# Mutating a nanobody against PYRAB11210

The starting design is a 120-residue nanobody that lays its third binding loop, CDR3, along its target, the UPF0127 protein PYRAB11210 from Pyrococcus abyssi. All structures and outcomes here are computed predictions, untested by experiment.

Target: MGVIINESKSVKWEGKVEIADNFIKRAFGFMLRNPGHALIFILPFETRFNATIHGFFMLKSIDVIFLDSEKTVVDVTTLRPWRIYVPKKAAKYVIEGPVGLRKVLKVEVGDKVEWIT

Starting binder: QLQLVESGGGLVQPGGSLRLSCEASGFTVSTNTMGWYRQAPGKQRELVAYILSSGITGYADSVKGRFTISRDNAKNTVYLQMNSLRPEDTAIYYCAKLRLFLTLVEVDYWGKGTPVTVSS

Here is the predicted structure of the unmutated complex.
């Protein structure tokens, strides 16, 4: 269990929070099987094009929050199945979760976000 | 060593057509996700079209119905057929090899780009 916190607005989302790595591929399966979890990608550096996301083989939409290296929100979207989305600005962290995540967290560009796994 | 060599760009009148080619070496096009991006002057680079290893394709709304992505596996080449060209299609067009990791798309390798100018 974990929590995602919008520090700018003092709100949180509680649920299973996973950091994306090679181990999570084996134990977790694909996102299709665990739609109620949040998944956080930590990229090696701020990037726009390598922070691109895809919905191939997904059955449901997901909410996605893009953060720069200071954990400030730079973009927010809801990704539909079979779509690709290139973030509007470079990101170092990508938070994915069930639709509703962005509403619970009240995220807007410029907010600060943290998490506890 | 990976290489992507784009060709086929040039000057064309509005309403005209161009076919861009992207010849790959160092990997197999048909087993990878490939994409075309473009960057207009003063604009951010944007995804134009993609083709999955399965052959499934997709397009940006601004080009849907006018552009077609395809591949020739024997030539290890990806194409972008651009029809009904408009001045707003003026851009440098880049071929890209994409790598998928969970829901991330990473640009593994960029081509050098081929310029397209649509002007009367």
């Amino acid at each position: 269990m974990g929590v995602i916190i919008n520090e700018s607005k003092s709100v949180k989302w509680e649920g299973k929070v996973e950091i994306a790595d090679n181990f999570i591929k084996r134990a977790f399966g694909f996102m299709l099987r665990n739609p109620g979890h949040a998944l956080i990608f930590i990229l090696p550096f701020e990037t726009r094009f390598n922070a691109t996301i895809h919905g191939f083989f997904m059955l449901k939409s997901i909410d996605v929050i893009f953060l720069d290296s200071e954990k400030t929100v730079v973009d927010v979207t809801t990704l539909r199945p079979w779509r690709i989305y290139v973030p509007k600005k470079a990101a170092k962290y990508v938070i994915e979760g069930p639709v509703g995540l962005r509403k619970v967290l009240k995220v807007e560009v410029g907010d600060k976000v943290e998490w506890i796994t | 060593q990976l290489q992507l060599v784009e060709s086929g760009g040039g000057l064309v009148q509005p309403g005209g057509s161009l076919r861009l080619s992207c010849e790959a070496s160092g990997f197999t096009v048909s087993t990878n996700t490939m994409g075309w991006y473009r960057q207009a002057p003063g604009k951010q680079r944007e995804l134009v079209a993609y083709i999955l290893s399965s052959g499934i394709t997709g397009y940006a709304d601004s080009v849907k119905g006018r552009f077609t992505i395809s591949r020739d596996n024997a030539k290890n080449t990806v194409y972008l057929q651009m029809n009904s060209l408009r001045p707003e299609d003026t851009a440098i067009y880049y071929c890209a090899k994409l790598r998928l990791f969970l829901t991330l798309v990473e640009v593994d390798y960029w081509g050098k780009g081929t310029p397209v100018t649509v002007s009367s």

Numbering runs sequentially along each chain, not by an antibody scheme. The backbone of binder residues 102 to 107 hydrogen-bonds to target Asn50, Thr52 and His54, while binder Phe101, Leu102 and Leu104 gather around target Phe41. The CDR2 loop meets target Phe56, Trp82 and Ile84, and the framework covers target Arg48 and Phe49.

Each round mutates the parent sequence, meaning the best design so far.

## Round 1: leucine 102 to isoleucine, glutamate 106 to arginine

Are these mutations likely to reinforce the interaction? No, they likely undermine it.

In the parent, Leu102 touches target Lys25 and Phe41, and Glu106 touches target Asn50. The mutant cannot be placed reliably, so contacts cannot show whether the altered branching or the reversed charge matters.

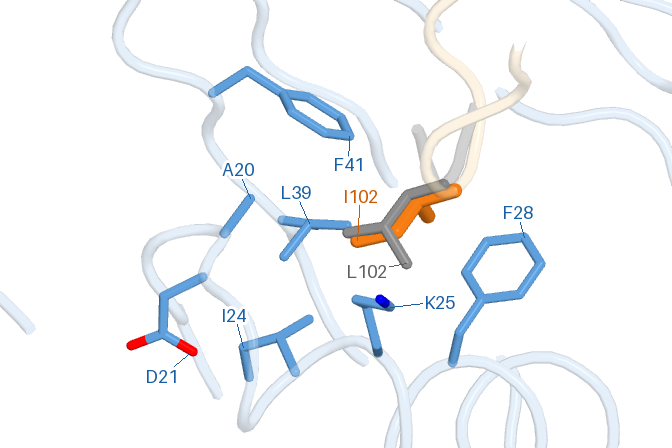
Leucine 102 to isoleucine near target Lys25 and Phe41, with the old side chain gray, the new one orange and target residues blue. Each close-up shows one of several predicted models, with close polar atoms joined by dashes; the text follows the consensus of the predictions, so the two can differ.

## Round 2: leucine 102 to tyrosine

Is this a worse binder than the parent sequence? Yes, it is predicted to bind worse.

Tyr102 keeps target Phe41 and His54, leaves Lys25, and spreads into the target's Arg26 to Met31 stretch, adding hydrogen bonds. More contact need not help: accommodating the ring may cost more than it returns.

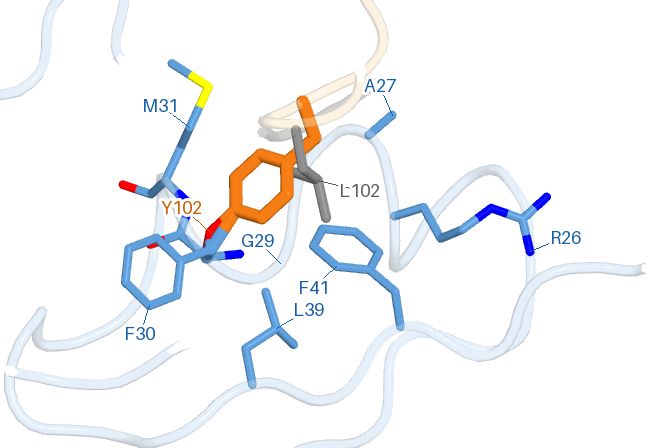
Leucine 102 to tyrosine, with target Phe30, Met31 and Phe41.

## Round 3: leucine 100 to tryptophan, leucine 102 to phenylalanine

True or false: this pair weakens binding. True, predicted binding becomes much weaker.

Leu100 originally rests on target Phe56, and Leu102 on target Lys25 and Phe41. No dependable placement emerges for the mutant. The larger rings may crowd the loop, but neither can be singled out.

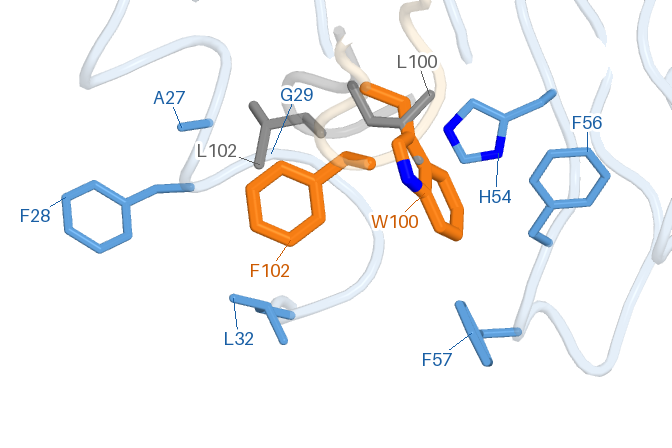
Leucine 100 to tryptophan and leucine 102 to phenylalanine, with target Phe28 and Phe56.

## Round 4: threonine 103 to phenylalanine, valine 107 to histidine

Can you tell whether these mutations damage the interface? Binding likely holds, and the parent sequence stays.

Phe103 gives up threonine's hydrogen bond to target Glu96 but reaches target Leu32, Arg33, Leu39 and Phe41. His107 adds target Phe49 and Thr52. Both retain their backbone bonds, and gains and losses may simply cancel.

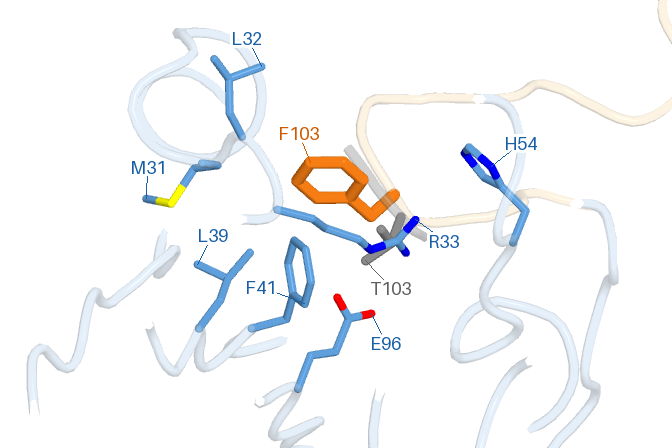
Threonine 103 to phenylalanine, with target Arg33, Phe41 and Glu96.

## Round 5: leucine 102 to glycine, valine 105 to phenylalanine

Hypothetically, would this pair make binding worse or better? Worse, by prediction.

Glycine removes the side chain touching target Lys25 and Phe41, while phenylalanine adds bulk where Val105 lies against target Thr52, Ile53 and His54. The mutant's position is uncertain, and either mutation could be responsible.

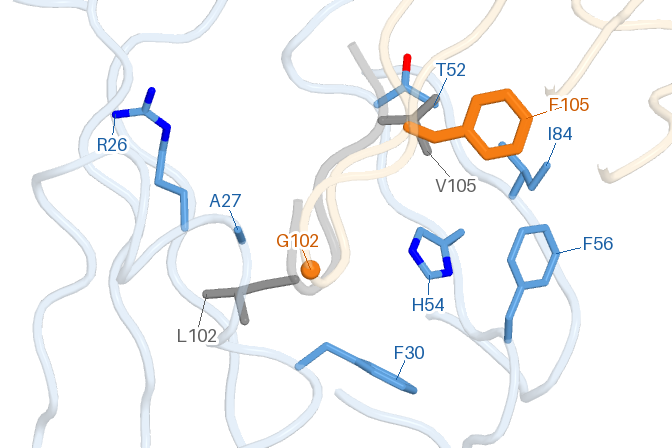
Leucine 102 to glycine and valine 105 to phenylalanine, with target Thr52 and His54.

## Round 6: valine 105 to methionine, glutamate 106 to threonine

Is the interaction likely to be reinforced by these mutations? Yes, likely reinforced, and both enter the parent sequence.

Met105 keeps the backbone bond to target Thr52 and trades target Ile53 and His54 for Ile84. Thr106 touches target Asn50 as glutamate does, and binder Gln44 gains a hydrogen bond to target Arg48. Methionine's flexible, nonpolar reach may help, though the credit belongs to the pair.

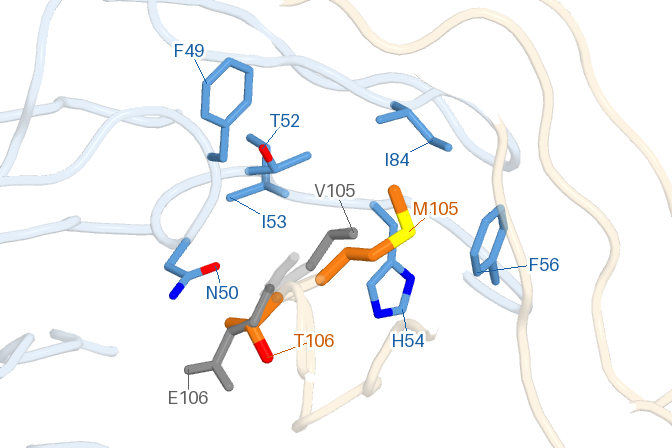
Valine 105 to methionine and glutamate 106 to threonine, with target Asn50, Thr52 and Ile84.

## Round 7: leucine 102 to glycine, methionine 105 to proline

Does this variant bind worse than the parent sequence? Yes, modelled binding is far worse.

Leu102 in the parent touches target Lys25, Phe28 and Phe41, and Met105 pairs its backbone with target Thr52. Proline lacks an amide hydrogen and could disrupt that pairing, but the mutant's placement is too doubtful to confirm it.

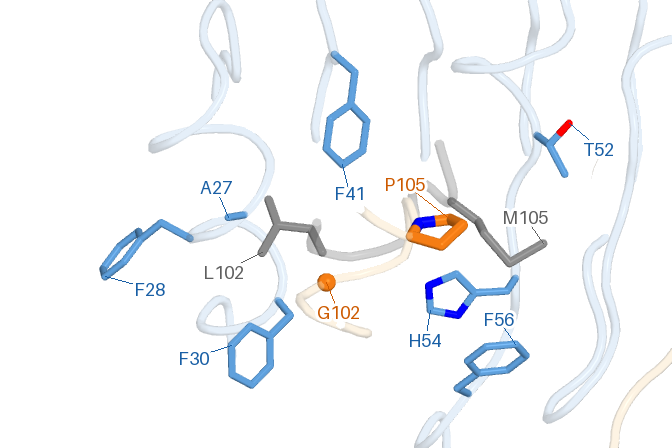
Leucine 102 to glycine and methionine 105 to proline, with target Phe41 and Thr52.

## Round 8: leucine 100 to tyrosine, leucine 104 to isoleucine

True or false: these mutations make a weaker binder. True, it is predicted to be much weaker.

Tyr100 keeps target Phe56 and adds His54. Ile104 keeps target Phe41 but exchanges Ala51 for Leu43 and Val94. Binder Tyr37 and Gln44 lose their packing against target Phe49 and Arg48, suggesting that the altered loop unsettles the framework.

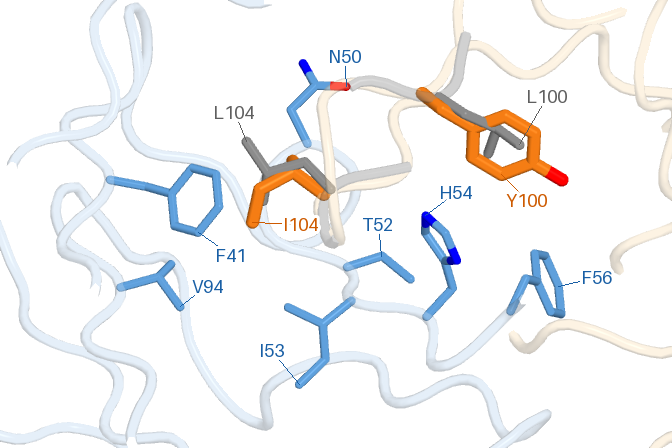
Leucine 100 to tyrosine and leucine 104 to isoleucine, with target Phe41, Phe56 and Val94.

## Round 9: leucine 102 to glycine

Can you say whether glycine alone damages the interface? Binding likely holds, though the mutation is not kept.

Gly102 loses target Lys25, Phe28 and Phe41 yet retains its backbone bond to target His54. The leucine side chain apparently contributes little, which points to proline as the main trouble in round 7.

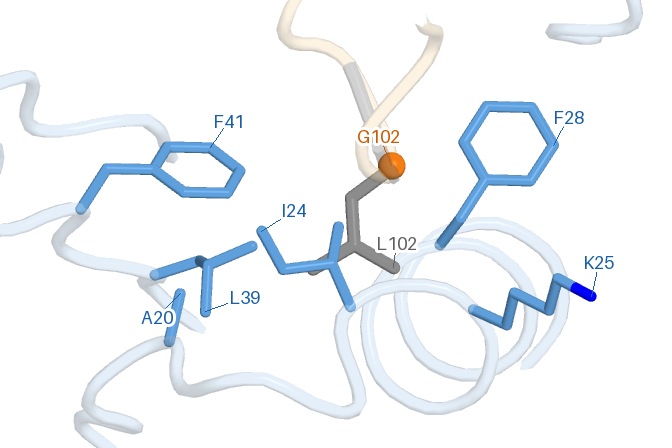
Leucine 102 to glycine, with target Lys25, Phe28 and Phe41.

## Round 10: threonine 33 to leucine, serine 54 to isoleucine

Would these mutations make binding worse or better? Better, as computed, and both are carried forward.

Neither original residue touches the target steadily, nor does Leu33 in CDR1. Ile54 in CDR2 now meets target Phe57. Covering that ring with a nonpolar side chain is a plausible benefit, although it is not tested alone.

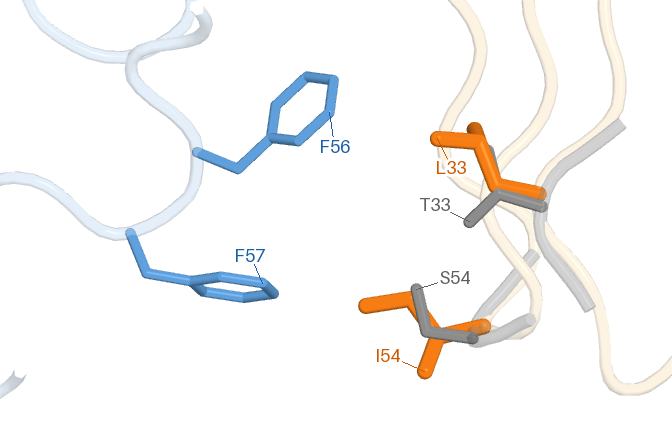
Threonine 33 to leucine and serine 54 to isoleucine, with target Phe56 and Phe57.

## Round 11: leucine 33 to tryptophan

Is tryptophan likely to reinforce the interaction? No, it likely undermines it severely.

Unlike the parent's leucine, Trp33 reaches target Phe56. However, binder Leu47, Ile56 and Leu100 lose target Ile84, Trp82 and Phe56 respectively. The large ring may wedge the neighboring surfaces apart.

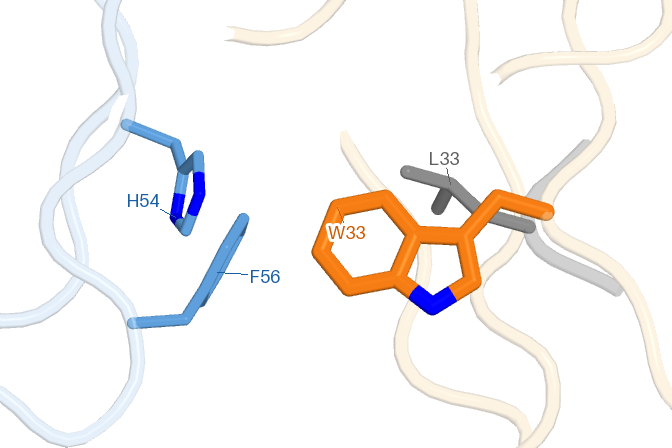
Leucine 33 to tryptophan, with target His54 and Phe56.

## Round 12: leucine 104 to asparagine

Is the binder now worse than the parent sequence? Yes, it is expected to bind worse.

Asn104 keeps target Phe41, loses Ala51, and hydrogen-bonds to the target backbone at Asn50 and Thr52. Those bonds probably fail to repay the cost of taking a polar amide out of water and into a nonpolar site.

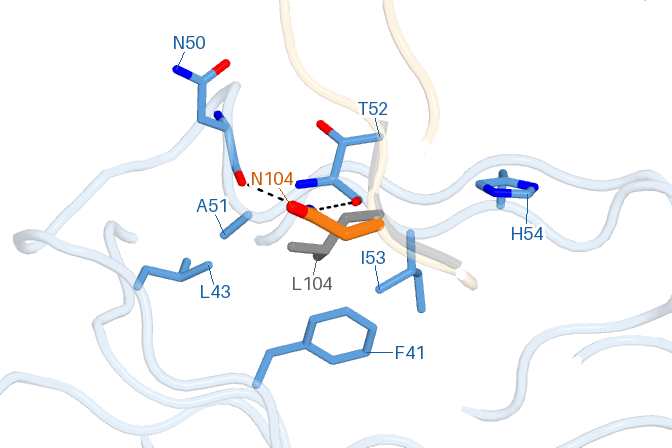
Leucine 104 to asparagine, with target Phe41, Asn50 and Thr52.

## Round 13: leucine 52 to tyrosine, phenylalanine 101 to threonine

True or false: this pair weakens the binder's hold. True, predicted binding weakens.

Binder position 52 shifts from target Phe56 to Phe57, and position 101 leaves target Asp21 and Phe41 for Arg26. Binder Leu47 and Ile56 also lose target Ile84 and Trp82. Poorer hydrophobic packing, from either mutation, may explain the decline.

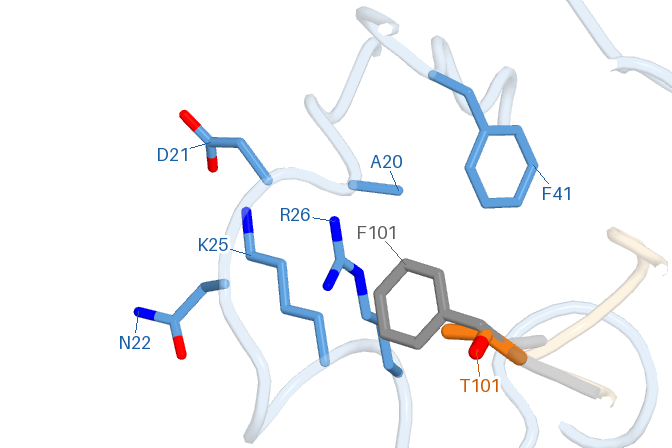
Phenylalanine 101 to threonine, with target Asp21, Arg26 and Phe41.

## Round 14: leucine 98 to histidine

Can you tell whether histidine damages the interface? It likely benefits binding, and it joins the parent sequence.

Neither residue has a lasting target contact. Elsewhere, binder Leu33 replaces Leu100 against target Phe56, and binder Met105 gains target His54. A subtle reshaping of CDR3 is possible, but direct contacts do not explain the gain.

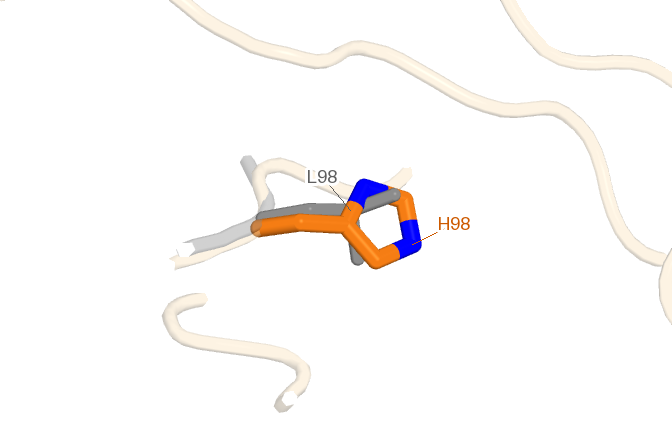
Leucine 98 to histidine, with no target residue near enough to draw.

## Round 15: threonine 103 to glycine, leucine 104 to threonine

Hypothetically, would this pair leave binding worse or better? Far worse, the prediction says.

Gly103 keeps its backbone bond to target His54 but has no hydroxyl for target Glu96. Thr104 keeps target Phe41 and loses Leu43 and Ala51. Binder Phe101 also leaves target Asp21, Lys25 and Phe41, suggesting that a looser, less hydrophobic loop sits poorly.

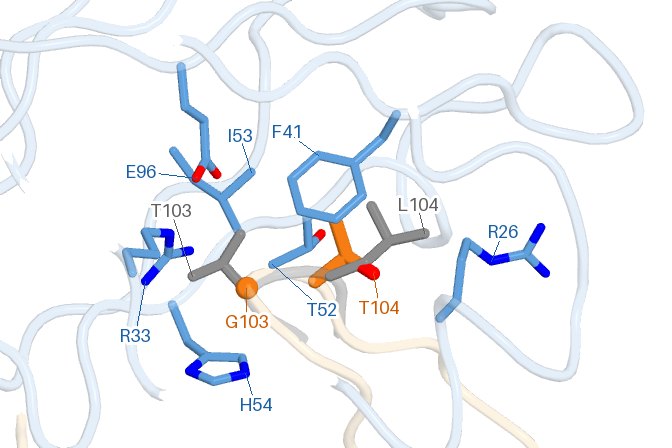
Threonine 103 to glycine and leucine 104 to threonine, with target Phe41, His54 and Glu96.

## Round 16: methionine 105 to phenylalanine

Is the interaction likely to be reinforced by phenylalanine here? No, it is likely undermined badly.

Phe105 retains target Thr52, His54 and Ile84 and adds Phe56, which binder Leu33 no longer touches. These contacts hardly explain so large a drop. Perhaps a rigid ring cannot adapt to the space as methionine can.

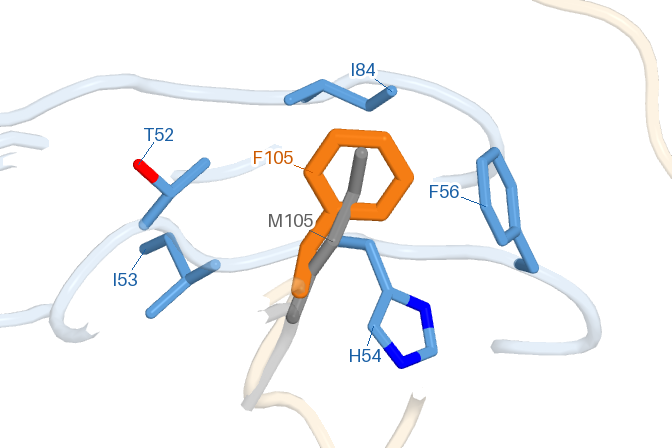
Methionine 105 to phenylalanine, with target Thr52, Phe56 and Ile84.

## Round 17: threonine 106 to phenylalanine, valine 107 to alanine

Is this a worse binder than the parent sequence? No, it is predicted to bind about the same, and the parent stays.

Phe106 touches target Asn50 just as threonine does. Ala107 keeps its backbone bond to that residue and adds one to target Phe49. Side-chain identity seems to matter little here.

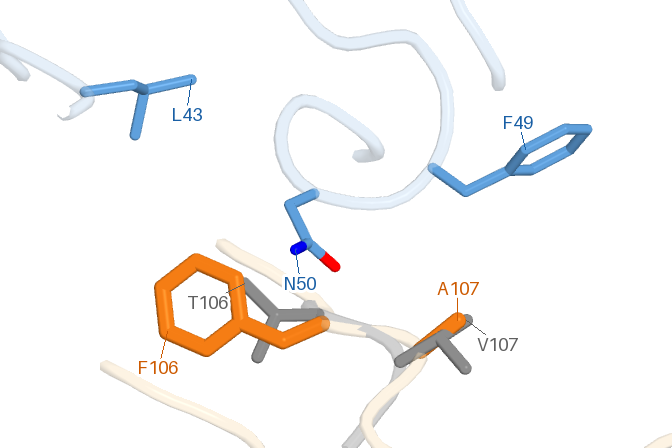
Threonine 106 to phenylalanine and valine 107 to alanine, with target Phe49 and Asn50.

## Round 18: leucine 104 to threonine, methionine 105 to valine

True or false: these mutations weaken binding. True, computed binding becomes far weaker.

The parent's Leu104 meets target Phe41, Leu43 and Ala51, and its Met105 meets target Thr52, His54 and Ile84. Shorter side chains may underfill both sites, although the mutant has no trustworthy placement to inspect.

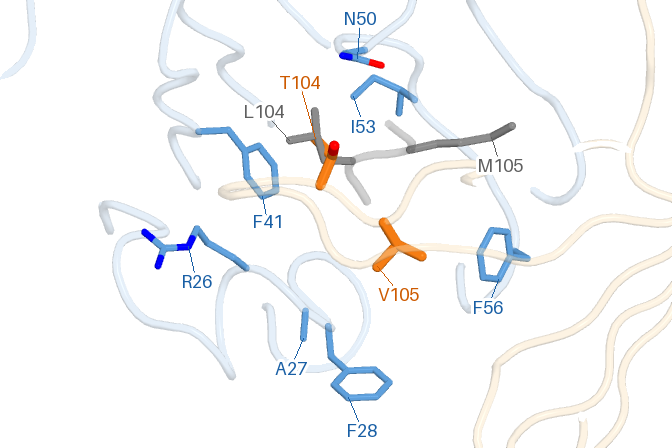
Leucine 104 to threonine and methionine 105 to valine, with target Phe41, Ile53 and Phe56.

## The resulting design

The best design comes from round 14. It carries threonine 33 to leucine, serine 54 to isoleucine, leucine 98 to histidine, valine 105 to methionine and glutamate 106 to threonine. It is predicted to bind far better than the start, with moderate confidence in the modelled interface.

Final binder: QLQLVESGGGLVQPGGSLRLSCEASGFTVSTNLMGWYRQAPGKQRELVAYILSIGITGYADSVKGRFTISRDNAKNTVYLQMNSLRPEDTAIYYCAKHRLFLTLMTVDYWGKGTPVTVSS

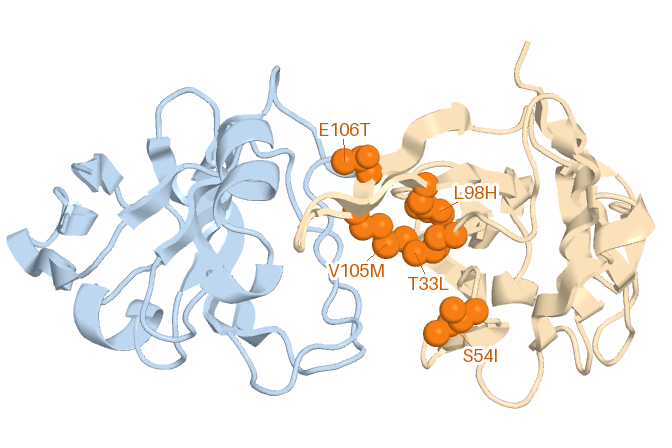
The final complex, with the target pale blue, the binder pale orange and side chains that differ from the start as orange spheres.

## What this target wants from a binder

The predictions favor a CDR3 backbone that hydrogen-bonds along target Asn50, Thr52 and His54. On that backbone they favor leucine at 104, against target Phe41, Leu43 and Ala51, and flexible, nonpolar methionine at 105, reaching target Ile84. Aromatic Phe101 and the hydroxyl of Thr103 remain in the best binder, though both are tested only in pairs, and phenylalanine at 103 appears tolerable.

Around this core, the favored binder sets Leu33, Tyr50, Leu52, Ile54 and Ile56 against the target's hydrophobic Phe56, Phe57, Trp82 and Ile84. It keeps framework Tyr37, Gln44, Arg45 and Trp110 over target Arg48 and Phe49, and its His98 seems to help indirectly. Binder positions 106 and 107 appear permissive, and 102 can do without its side chain.

The predictions disfavor tryptophan at binder position 33, aromatic bulk at 102, polar residues at 104, and phenylalanine or proline at 105. They favor side chains that fit the existing interface over those that merely touch more of the target.